Antibody substitutions against a DRTGG domain-containing protein

How can an antibody grip a surface where glutamates, basic residues and asparagines are mixed with short hydrophobic stretches? This site on a DRTGG domain-containing protein from Bacillota spreads these groups across helices, strand residues and loops, so a binder must accommodate shape, charge and hydrogen bonding together.

Target: MKIEEIAGILNAEILTDFSNEDTDIVYGFASDLMSDVLAYANNESLLVTGLNNMQVIRTAEMMDMSTVLFVRGKRPGKDLLDLASENSVTVLATNYTMFKTCGLLVLNGMKGIESNE

Starting antibody Fv: VH: EVQLLESGGGLVQPGGSLRLSCAASGFTFSIFEMSWVRQAPGKGLEWVSSIDDEGGNTYYADSVKGRFTISRDNSKNTLYLQMNSLRAEDTAVYYCARQTGPIPFSEEDGEVWGQGTTVTVSS VL: QAVLTQPASLSASPGASASLTCTLRSGKRIGGHQVYWYQQKPGSPPQYLLRYLLDSYKQQGSGVPSRFSGSKDASANAGILLISGLQSEDEADYYCMINKYNIEVFGGGTKLTVL

Predicted structure:
């Protein structure tokens, strides 16, 4: 799924300028625990989180993840958005809860992080 | 066939109250988000309120916040709009609308609108 | 908040094409929004025509002829409703809408006249 498709499906706002408009995001990883993101996610994944702090952007940077989606109407502040922009991390926000967000993403073809056989 | 039928419109004095109902049939009501949209005489469409499929999240236009309450009863396949402290500017045709469903491109996908019910607020 | 601007009127000849614009005026990009389109004839309720996000993600309303189609003009930051092969029955008011944070925003409507 492309960033604008994700935004349209989730009625989300794209809160940063973005250069990856044609990049196809195939995988999603949803967590409010950044240690799990560091342990189990990969750089090809959309990070889905309800955690509204700078650690989310630091974690995305460390994992080389390009895109973060905030759920439950968590609107990140200017400092978070500035850090995201400095590190070329695209930020979206939706009012949907995490479970509904993940459900809509999966219904529209997004995959979890698992081995392909 | 998919139908939405609004009722409960009428003539009411400023400051009065009115309750609109929208009876739904021909689709799985409980999985759809619903909206009320109004149209004043000679004017365009104006969103009024929305409610999620379970009724837990509600949203209102600034012009109606604190005065109108959207609700639903999924066991009766019915959407409601309670309108209190009515004003002359609330005079409009009120449409019940089913939003696009959670399963894109399904047979139930797409919006459905009712025929509307007329609310007139006049002294 | 978001504002959708539509021209008040548009005229076109039978058999021609009409291109109805819906411009998003809030500093946000139209590309991230599904654009919904409605037709309303005098004395009738609005009728859902279609929604358009992308060519790969769009939906035609039930019974809506294929001569109605959606697109976007990114340079104008606008959604587009194209009506080809215009018929006299296409004379109506046309509204666009976007849903943003579970808030619906309607355009002001365009009155299409078919001469």
């Amino acid at each position: 799924m492309k960033i604008e498709e994700i935004a349209g499906i989730l009625n989300a706002e794209i809160l940063t300028d973005f250069s990856n408009e044609d990049t196809d995001i195939v995988y999603g990883f949803a967590s409010d625990l950044m240690s799990d993101v560091l342990a189990y996610a990969n750089n090809e994944s959309l990070l889905v989180t309800g955690l509204n702090n700078m650690q989310v952007i630091r974690t995305a940077e460390m994992m080389d993840m390009s895109t973060v989606l905030f759920v439950r109407g968590k609107r990140p502040g200017k400092d978070l958005l500035d850090l995201a922009s400095e590190n070329s991390v695209t930020v979206l926000a939706t009012n949907y809860t995490m479970f509904k967000t993940c459900g809509l993403l999966v219904l529209n073809g997004m995959k979890g992080i698992e081995s392909n056989e | 066939e998919v139908q939405l039928l609004e009722s409960g419109g009428g003539l009411v004095q400023p400051g009065g109250s009115l309750r609109l109902s929208c009876a739904a049939s021909g689709f799985t009501f409980s999985i759809f988000e619903m909206s009320w949209v109004r149209q004043a005489p000679g004017k365009g469409l104006e969103w009024v309120s929305s409610i999620d499929d379970e009724g837990g999240n509600t949203y209102y236009a600034d012009s109606v916040k604190g005065r109108f309450t959207i609700s639903r009863d999924n066991s009766k396949n019915t959407l409601y709009l309670q309108m209190n402290s009515l004003r002359a500017e609330d005079t409009a045709v009120y449409y019940c609308a089913r939003q696009t469903g959670p399963i894109p491109f399904s047979e139930e996908d797409g919006e459905v609108w009712g025929q509307g019910t007329t609310v007139t607020v006049s002294s | 908040q978001a504002v959708l601007t539509q021209p008040a009127s548009l005229s076109a000849s039978p058999g021609a094409s009409a291109s109805l614009t819906c411009t998003l005026r809030s500093g946000k990009r139209i590309g991230g929004h599904q654009v919904y389109w409605y037709q309303q004839k005098p004395g009738s309720p609005p009728q859902y025509l279609l929604r358009y996000l992308l060519d790969s993600y769009k939906q035609q309303g039930s019974g809506v002829p294929s001569r109605f189609s959606g697109s976007k003009d990114a340079s104008a930051n606008a959604g587009i409703l194209l009506i080809s092969g215009l018929q006299s029955e296409d004379e109506a008011d046309y509204y666009c809408m976007i849903n943003k944070y579970n808030i619906e925003v309607f355009g002001g409507g365009t009155k299409l006249t078919v001469l």

All structures and binding effects here are computed, not measured, and may be mistaken. H: and L: mark the antibody's heavy and light chains, each numbered sequentially; unprefixed residues belong to the target. Each design is built on and compared with the template, the best design so far.

1. Q: L:Gly32 forms a backbone hydrogen bond with Gly8, and L:Asn99 rests against Asn11. What follows from L:Gly32 to Asn with L:Asn99 to Gln? A: Predicted binding is reduced. The antibody can no longer be placed reliably on the target, so contacts cannot explain the result or single out either substitution.

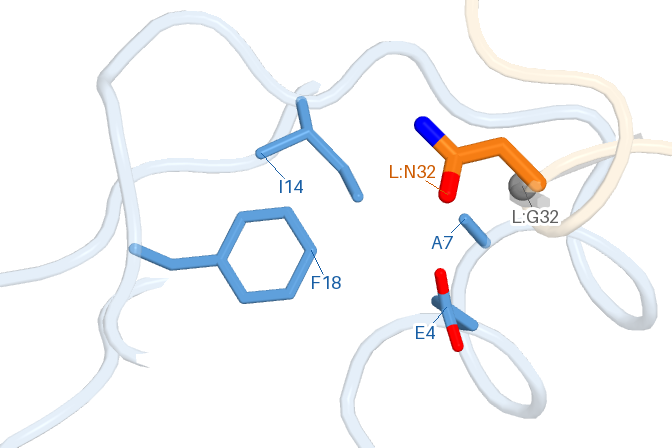
L:Gly32 to Asn near Glu4, Ala7 and Ile14, with the old residue gray, the new orange and the target blue. Dashes in these pictures mark polar contacts in a single prediction; a bond that most other predictions lack is treated as absent in the text.

2. Q: L:Tyr101 lies against Glu13, Ala93, Thr94 and Asn95, its backbone hydrogen-bonded to Asn11 and Asn95. How does L:Tyr101 to Met fare? A: It brings a large predicted gain and becomes the template. Methionine keeps these contacts except Glu13, and H:Ile103 now meets Leu107. A slim, flexible, nonpolar chain probably fits here better than an aromatic ring.

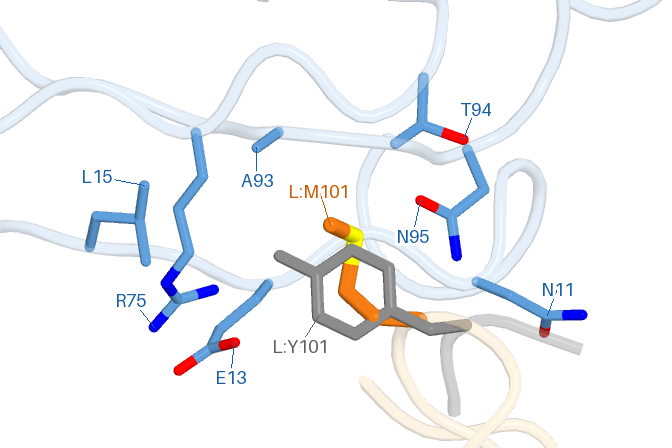
L:Tyr101 to Met beside Glu13, Ala93, Thr94 and Asn95.

3. Q: L:Met101 covers Ala93, Thr94 and Asn95. What about L:Met101 to Leu? A: This is a poorer predicted binder. The backbone bonds persist, but leucine trades Ala93 for Glu13, and H:Ile103 leaves Leu107. Hydrophobicity alone seems insufficient; branching may spoil the fit.

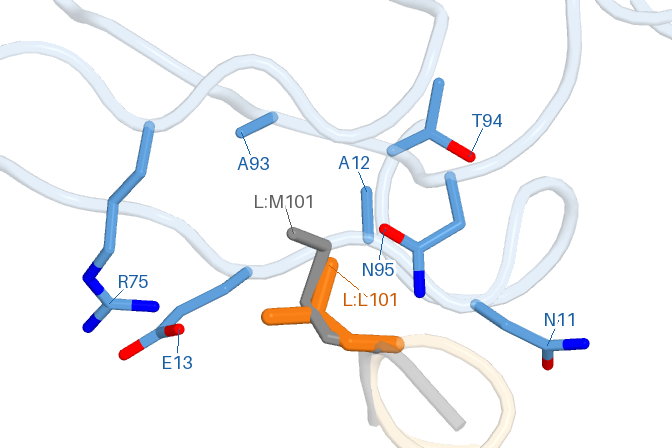
L:Met101 to Leu among Glu13, Ala93, Thr94 and Asn95.

4. Q: What does L:Gly32 to Lys do at the backbone contact with Gly8? A: It is predicted to be severely damaging. No dependable binding arrangement emerges. Despite nearby acidic residues, a long cation probably lacks room where the backbones approach so closely.

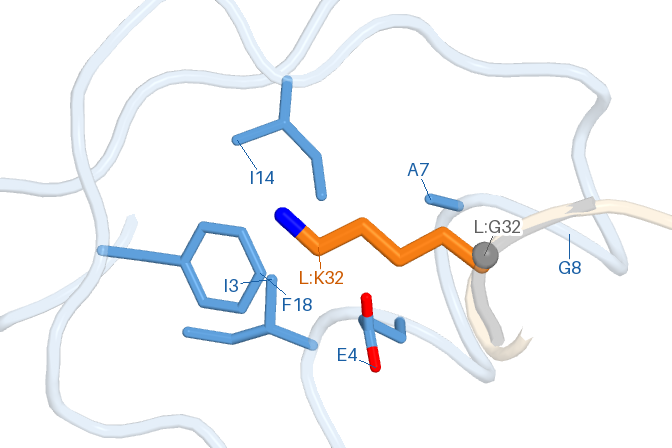
L:Gly32 to Lys, overlaid on the template's pose near Glu4, Ala7 and Gly8.

5. Q: L:Gly32 bonds to Gly8, and L:Asn102 hydrogen-bonds to Asn95. What comes of L:Gly32 to Arg with L:Asn102 to Gln? A: The predicted loss is large, and the antibody's placement is uncertain. Crowding near Gly8 would fit the lysine result, though the glutamine may contribute.

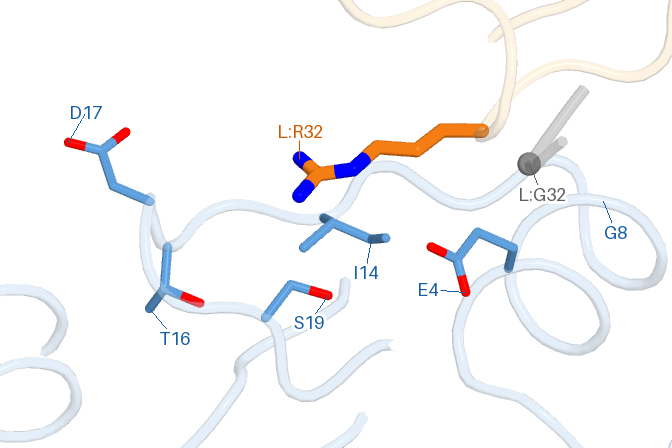
L:Gly32 to Arg near Glu4, Gly8 and Ile14.

6. Q: In this template, L:Lys28 only grazes Ile14, and L:Asn99 grazes Asn11. How do L:Lys28 to Glu and L:Asn99 to Phe perform? A: Predicted binding is sharply reduced. Phenylalanine settles against Asn11, but the glutamate sits near Glu13, suggesting repulsion. Asn95 loses its contact with H:Tyr59 and its bond to the L:Met101 backbone, while H:Ile103 leaves Leu107. Either substitution could be responsible.

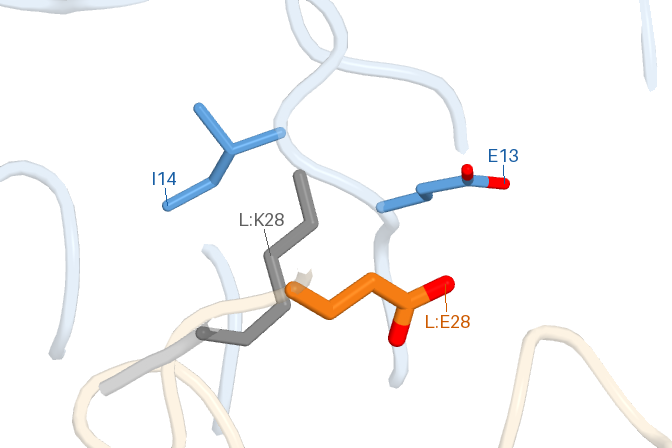
L:Lys28 to Glu beside Glu13 and Ile14.

7. Q: Given its faint contact with Asn11, what happens on changing L:Asn99 to Tyr? A: The substitution is predicted to be deleterious. The ring meets Asn11 and H:Pro104 reaches Leu104, but the L:Met101 backbone bond to Asn95 and the H:Ile103 contact with Leu107 disappear. Bulk here may displace the neighbouring loop residues.

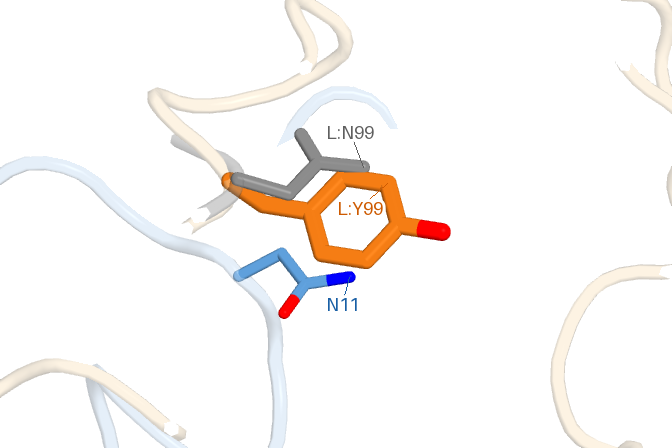
L:Asn99 to Tyr beside Asn11.

8. Q: L:Leu54 touches Glu5, and L:Met101 spans Ala93 to Asn95. What is the effect of L:Leu54 to Val with L:Met101 to Glu? A: A predicted loss results. Valine still touches Glu5. The glutamate forms a salt bridge with Arg75 but abandons methionine's packing and presses against Glu13, which may outweigh the new attraction. Valine's share is unresolved.

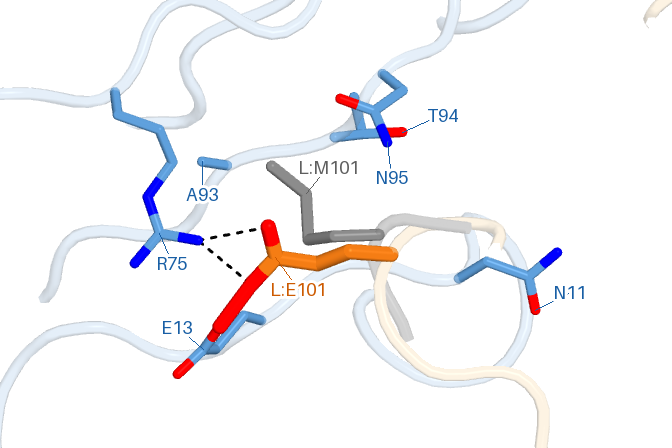
L:Met101 to Glu with Glu13, Arg75 and Asn95.

9. Q: L:Gly32 bonds to Gly8, while L:Lys100 touches Ala12 and hydrogen-bonds to the Ala7 and Ala12 backbones. What about L:Gly32 to Ala with L:Lys100 to Gln? A: Predicted binding is improved, and both enter the template. Alanine keeps the Gly8 bond and adds contact with Glu4; glutamine lies against Glu13. H:Pro104 gains Leu104 as H:Ile103 loses Leu107. A methyl group apparently fits near Gly8, although neither substitution can take sole credit.

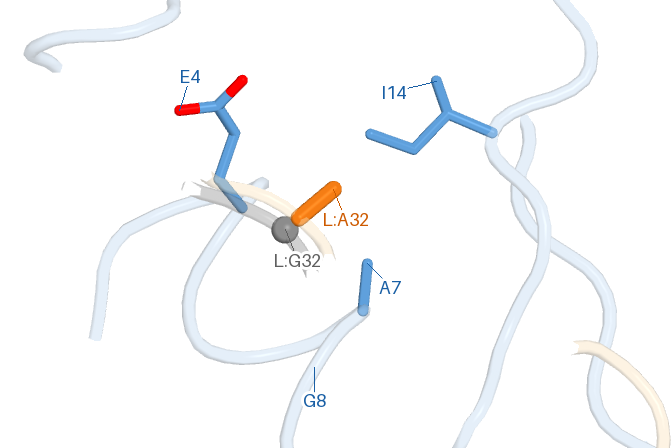
L:Gly32 to Ala near Glu4, Ala7 and Gly8.

10. Q: How does L:Met101 to Arg fare where methionine contacts Ala93, Thr94 and Asn95? A: It gives a poorer predicted binder. Arginine adds hydrogen bonds to Asn95 and the Gly73 and Lys74 backbones, but approaches Arg75, and H:Tyr59 loses its packing with Asn95. Flanked by Glu13 and Arg75, this position seems to suit neither charge.

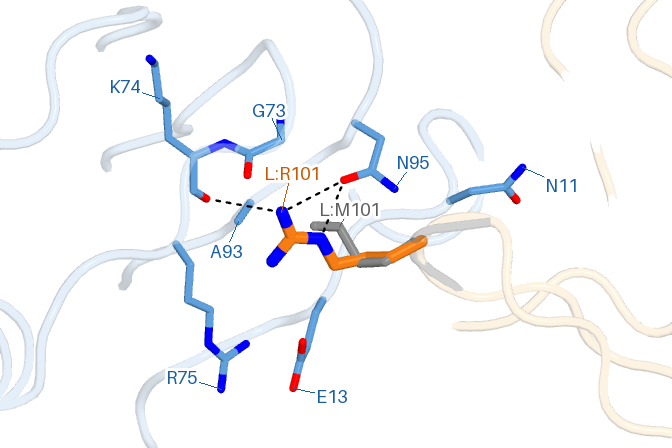
L:Met101 to Arg among Gly73, Lys74, Arg75 and Asn95.

11. Q: H:Pro104 touches Leu104; L:Arg29 touches Phe18 and forms salt bridges with Glu4 and Glu21. What do H:Pro104 to Arg and L:Arg29 to Lys do? A: Together they are predicted to be damaging. H:Arg104 pairs with Glu5, and the heavy chain gains contacts with Tyr96 and target Lys100. However, L:Lys29 finds no lasting partner, and L:Ala32 releases Glu4 and Gly8. Arginine's broad charged group may anchor this light-chain loop, though the pair leaves that uncertain.

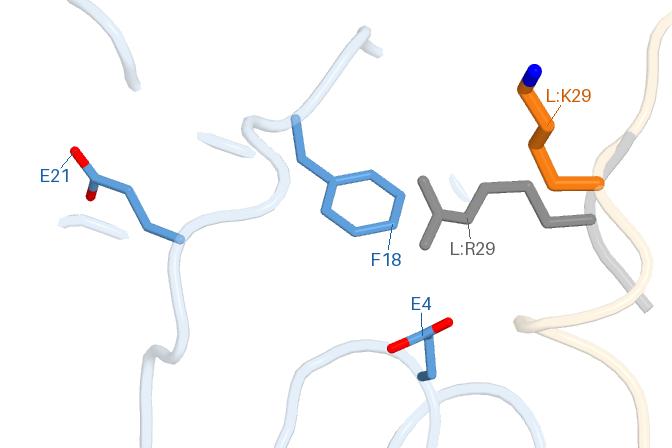
L:Arg29 to Lys near Glu4, Phe18 and Glu21.

12. Q: H:Gly55 has no stable target contact, and L:Asn102 hydrogen-bonds to Asn95. What follows from H:Gly55 to Leu with L:Asn102 to Ser? A: This better predicted binder becomes the template. Leucine rests on Thr97, serine preserves the Asn95 bond, and H:Glu54 now hydrogen-bonds to Thr97. H:Asp53 replaces H:Glu33 in the salt bridge to target Lys100. The wider heavy-chain footprint plausibly helps, but serine may too.

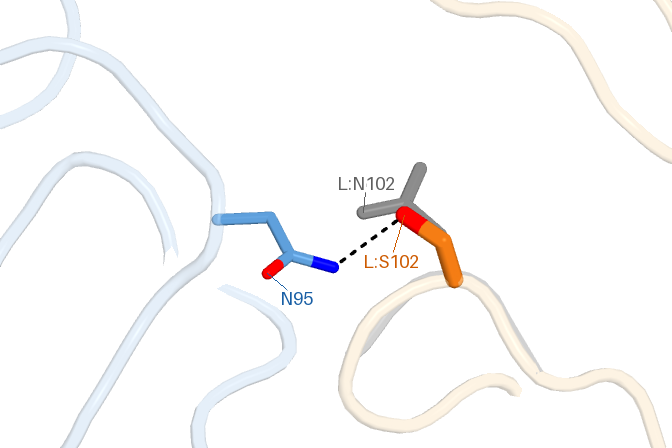
L:Asn102 to Ser beside Asn95.

13. Q: L:Leu53 covers Gly8 and Ile9, and L:Leu54 touches Glu5. How do L:Leu53 to Thr and L:Leu54 to Lys perform? A: Predicted binding is reduced. Lysine forms a salt bridge with Glu5 and L:Gln34 bonds to Asn11, but threonine misses Ile9. The polar additions perhaps fail to repay the lost hydrophobic contact.

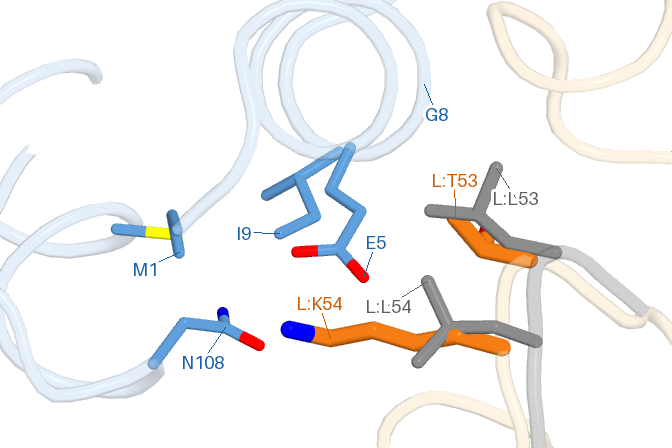
L:Leu53 to Thr and L:Leu54 to Lys near Glu5, Gly8 and Ile9.

14. Q: L:Lys28 forms a salt bridge with Glu13 in this template. What does L:Lys28 to Asn do? A: It is predicted to be roughly neutral, and the template stays. Asparagine makes no persistent contact, suggesting that the bridge adds little, as is common where water competes for charges.

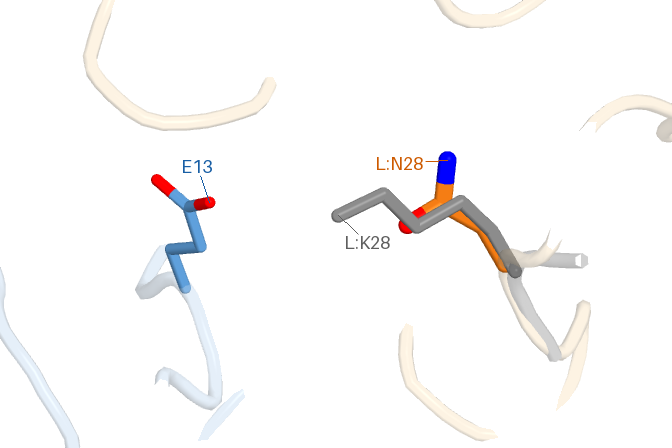
L:Lys28 to Asn near Glu13.

15. Q: L:Gln34 touches Gly8 and hydrogen-bonds to its backbone; L:Leu53 covers Gly8 and Ile9. What about L:Gln34 to Met with L:Leu53 to Glu? A: The pair brings a predicted loss. Methionine only brushes Gly8 and Asn11, glutamate keeps Gly8 but not Ile9, and H:Asp53 loses its bridge to target Lys100. Both the missing hydrogen bond and the thinner nonpolar packing may matter.

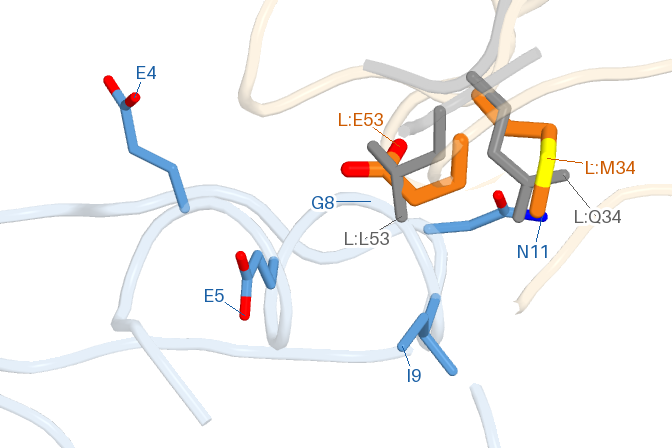
L:Gln34 to Met and L:Leu53 to Glu near Gly8, Ile9 and Asn11.

16. Q: H:Phe105 skims Asn108, and L:Gln100 lies against Glu13. What comes of H:Phe105 to Gln with L:Gln100 to Phe? A: Predicted binding is essentially unchanged, and neither is kept. H:Gln105 has no regular partner, while L:Phe100 retains the Glu13 contact. H:Pro102 meets Leu104 and L:Arg29 meets Phe18, to no evident benefit. Both substituted positions may be permissive, or their effects may cancel.

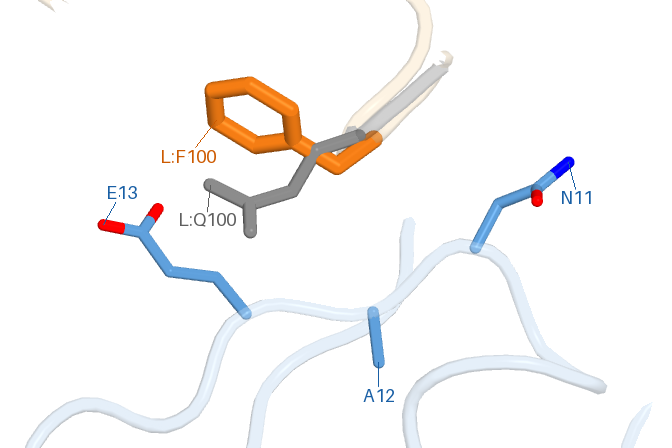
L:Gln100 to Phe beside Asn11, Ala12 and Glu13.

17. Q: L:Lys28 pairs with Glu13, and L:Gly31 scarcely reaches Glu4. How do L:Lys28 to Leu and L:Gly31 to Arg fare? A: They are predicted to be tolerated, with no clear gain, so the template stands. Leucine gives up the salt bridge, and arginine leans on Glu4. The Glu13 bridge again appears dispensable.

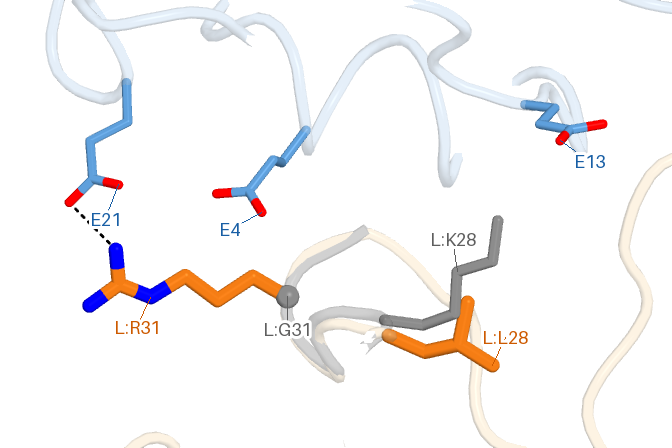
L:Lys28 to Leu and L:Gly31 to Arg near Glu4, Glu13 and Glu21.

Design 12 is the best overall and a far better predicted binder than the start. It carries H:Gly55 to Leu, L:Gly32 to Ala, L:Lys100 to Gln, L:Tyr101 to Met and L:Asn102 to Ser.

Final antibody Fv: VH: EVQLLESGGGLVQPGGSLRLSCAASGFTFSIFEMSWVRQAPGKGLEWVSSIDDELGNTYYADSVKGRFTISRDNSKNTLYLQMNSLRAEDTAVYYCARQTGPIPFSEEDGEVWGQGTTVTVSS VL: QAVLTQPASLSASPGASASLTCTLRSGKRIGAHQVYWYQQKPGSPPQYLLRYLLDSYKQQGSGVPSRFSGSKDASANAGILLISGLQSEDEADYYCMINQMSIEVFGGGTKLTVL

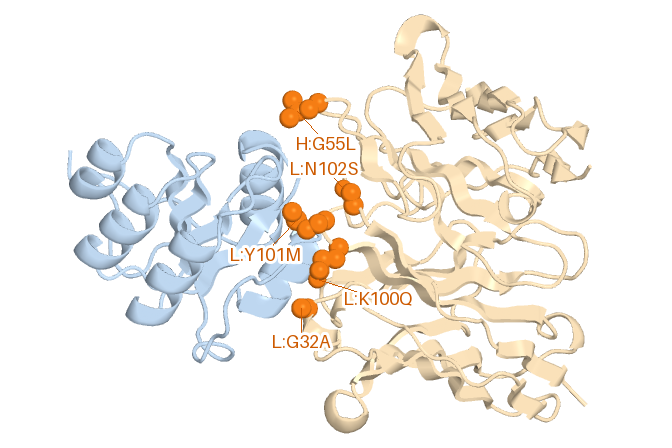
The final complex, with the target pale blue, the binder pale orange and side chains that differ from the start as orange spheres.

The predictions most clearly favor a flexible, uncharged, unbranched side chain against Ala93, Thr94 and Asn95, supplied by L:Met101, whose backbone also bonds to Asn11 and Asn95. Around Gly8 and Ile9, they favor small L:Ala32, hydrogen-bonding L:Gln34 and nonpolar L:Leu53, with L:Arg29 engaging Glu4 and Glu21. Small, polar L:Ser102 joins H:Tyr59 at Asn95, nonpolar H:Leu55 and polar H:Glu54 hold Thr97, and acidic H:Asp53 meets target Lys100. These further preferences are less certain, resting on paired substitutions or modelled contacts alone.

The predictions disfavor long side chains at L:Ala32, aromatic rings at L:Asn99, either charge at L:Met101 and possibly an acid at L:Lys28. Overall, they favor preserving close packing and backbone hydrogen bonds over trading them for new salt bridges.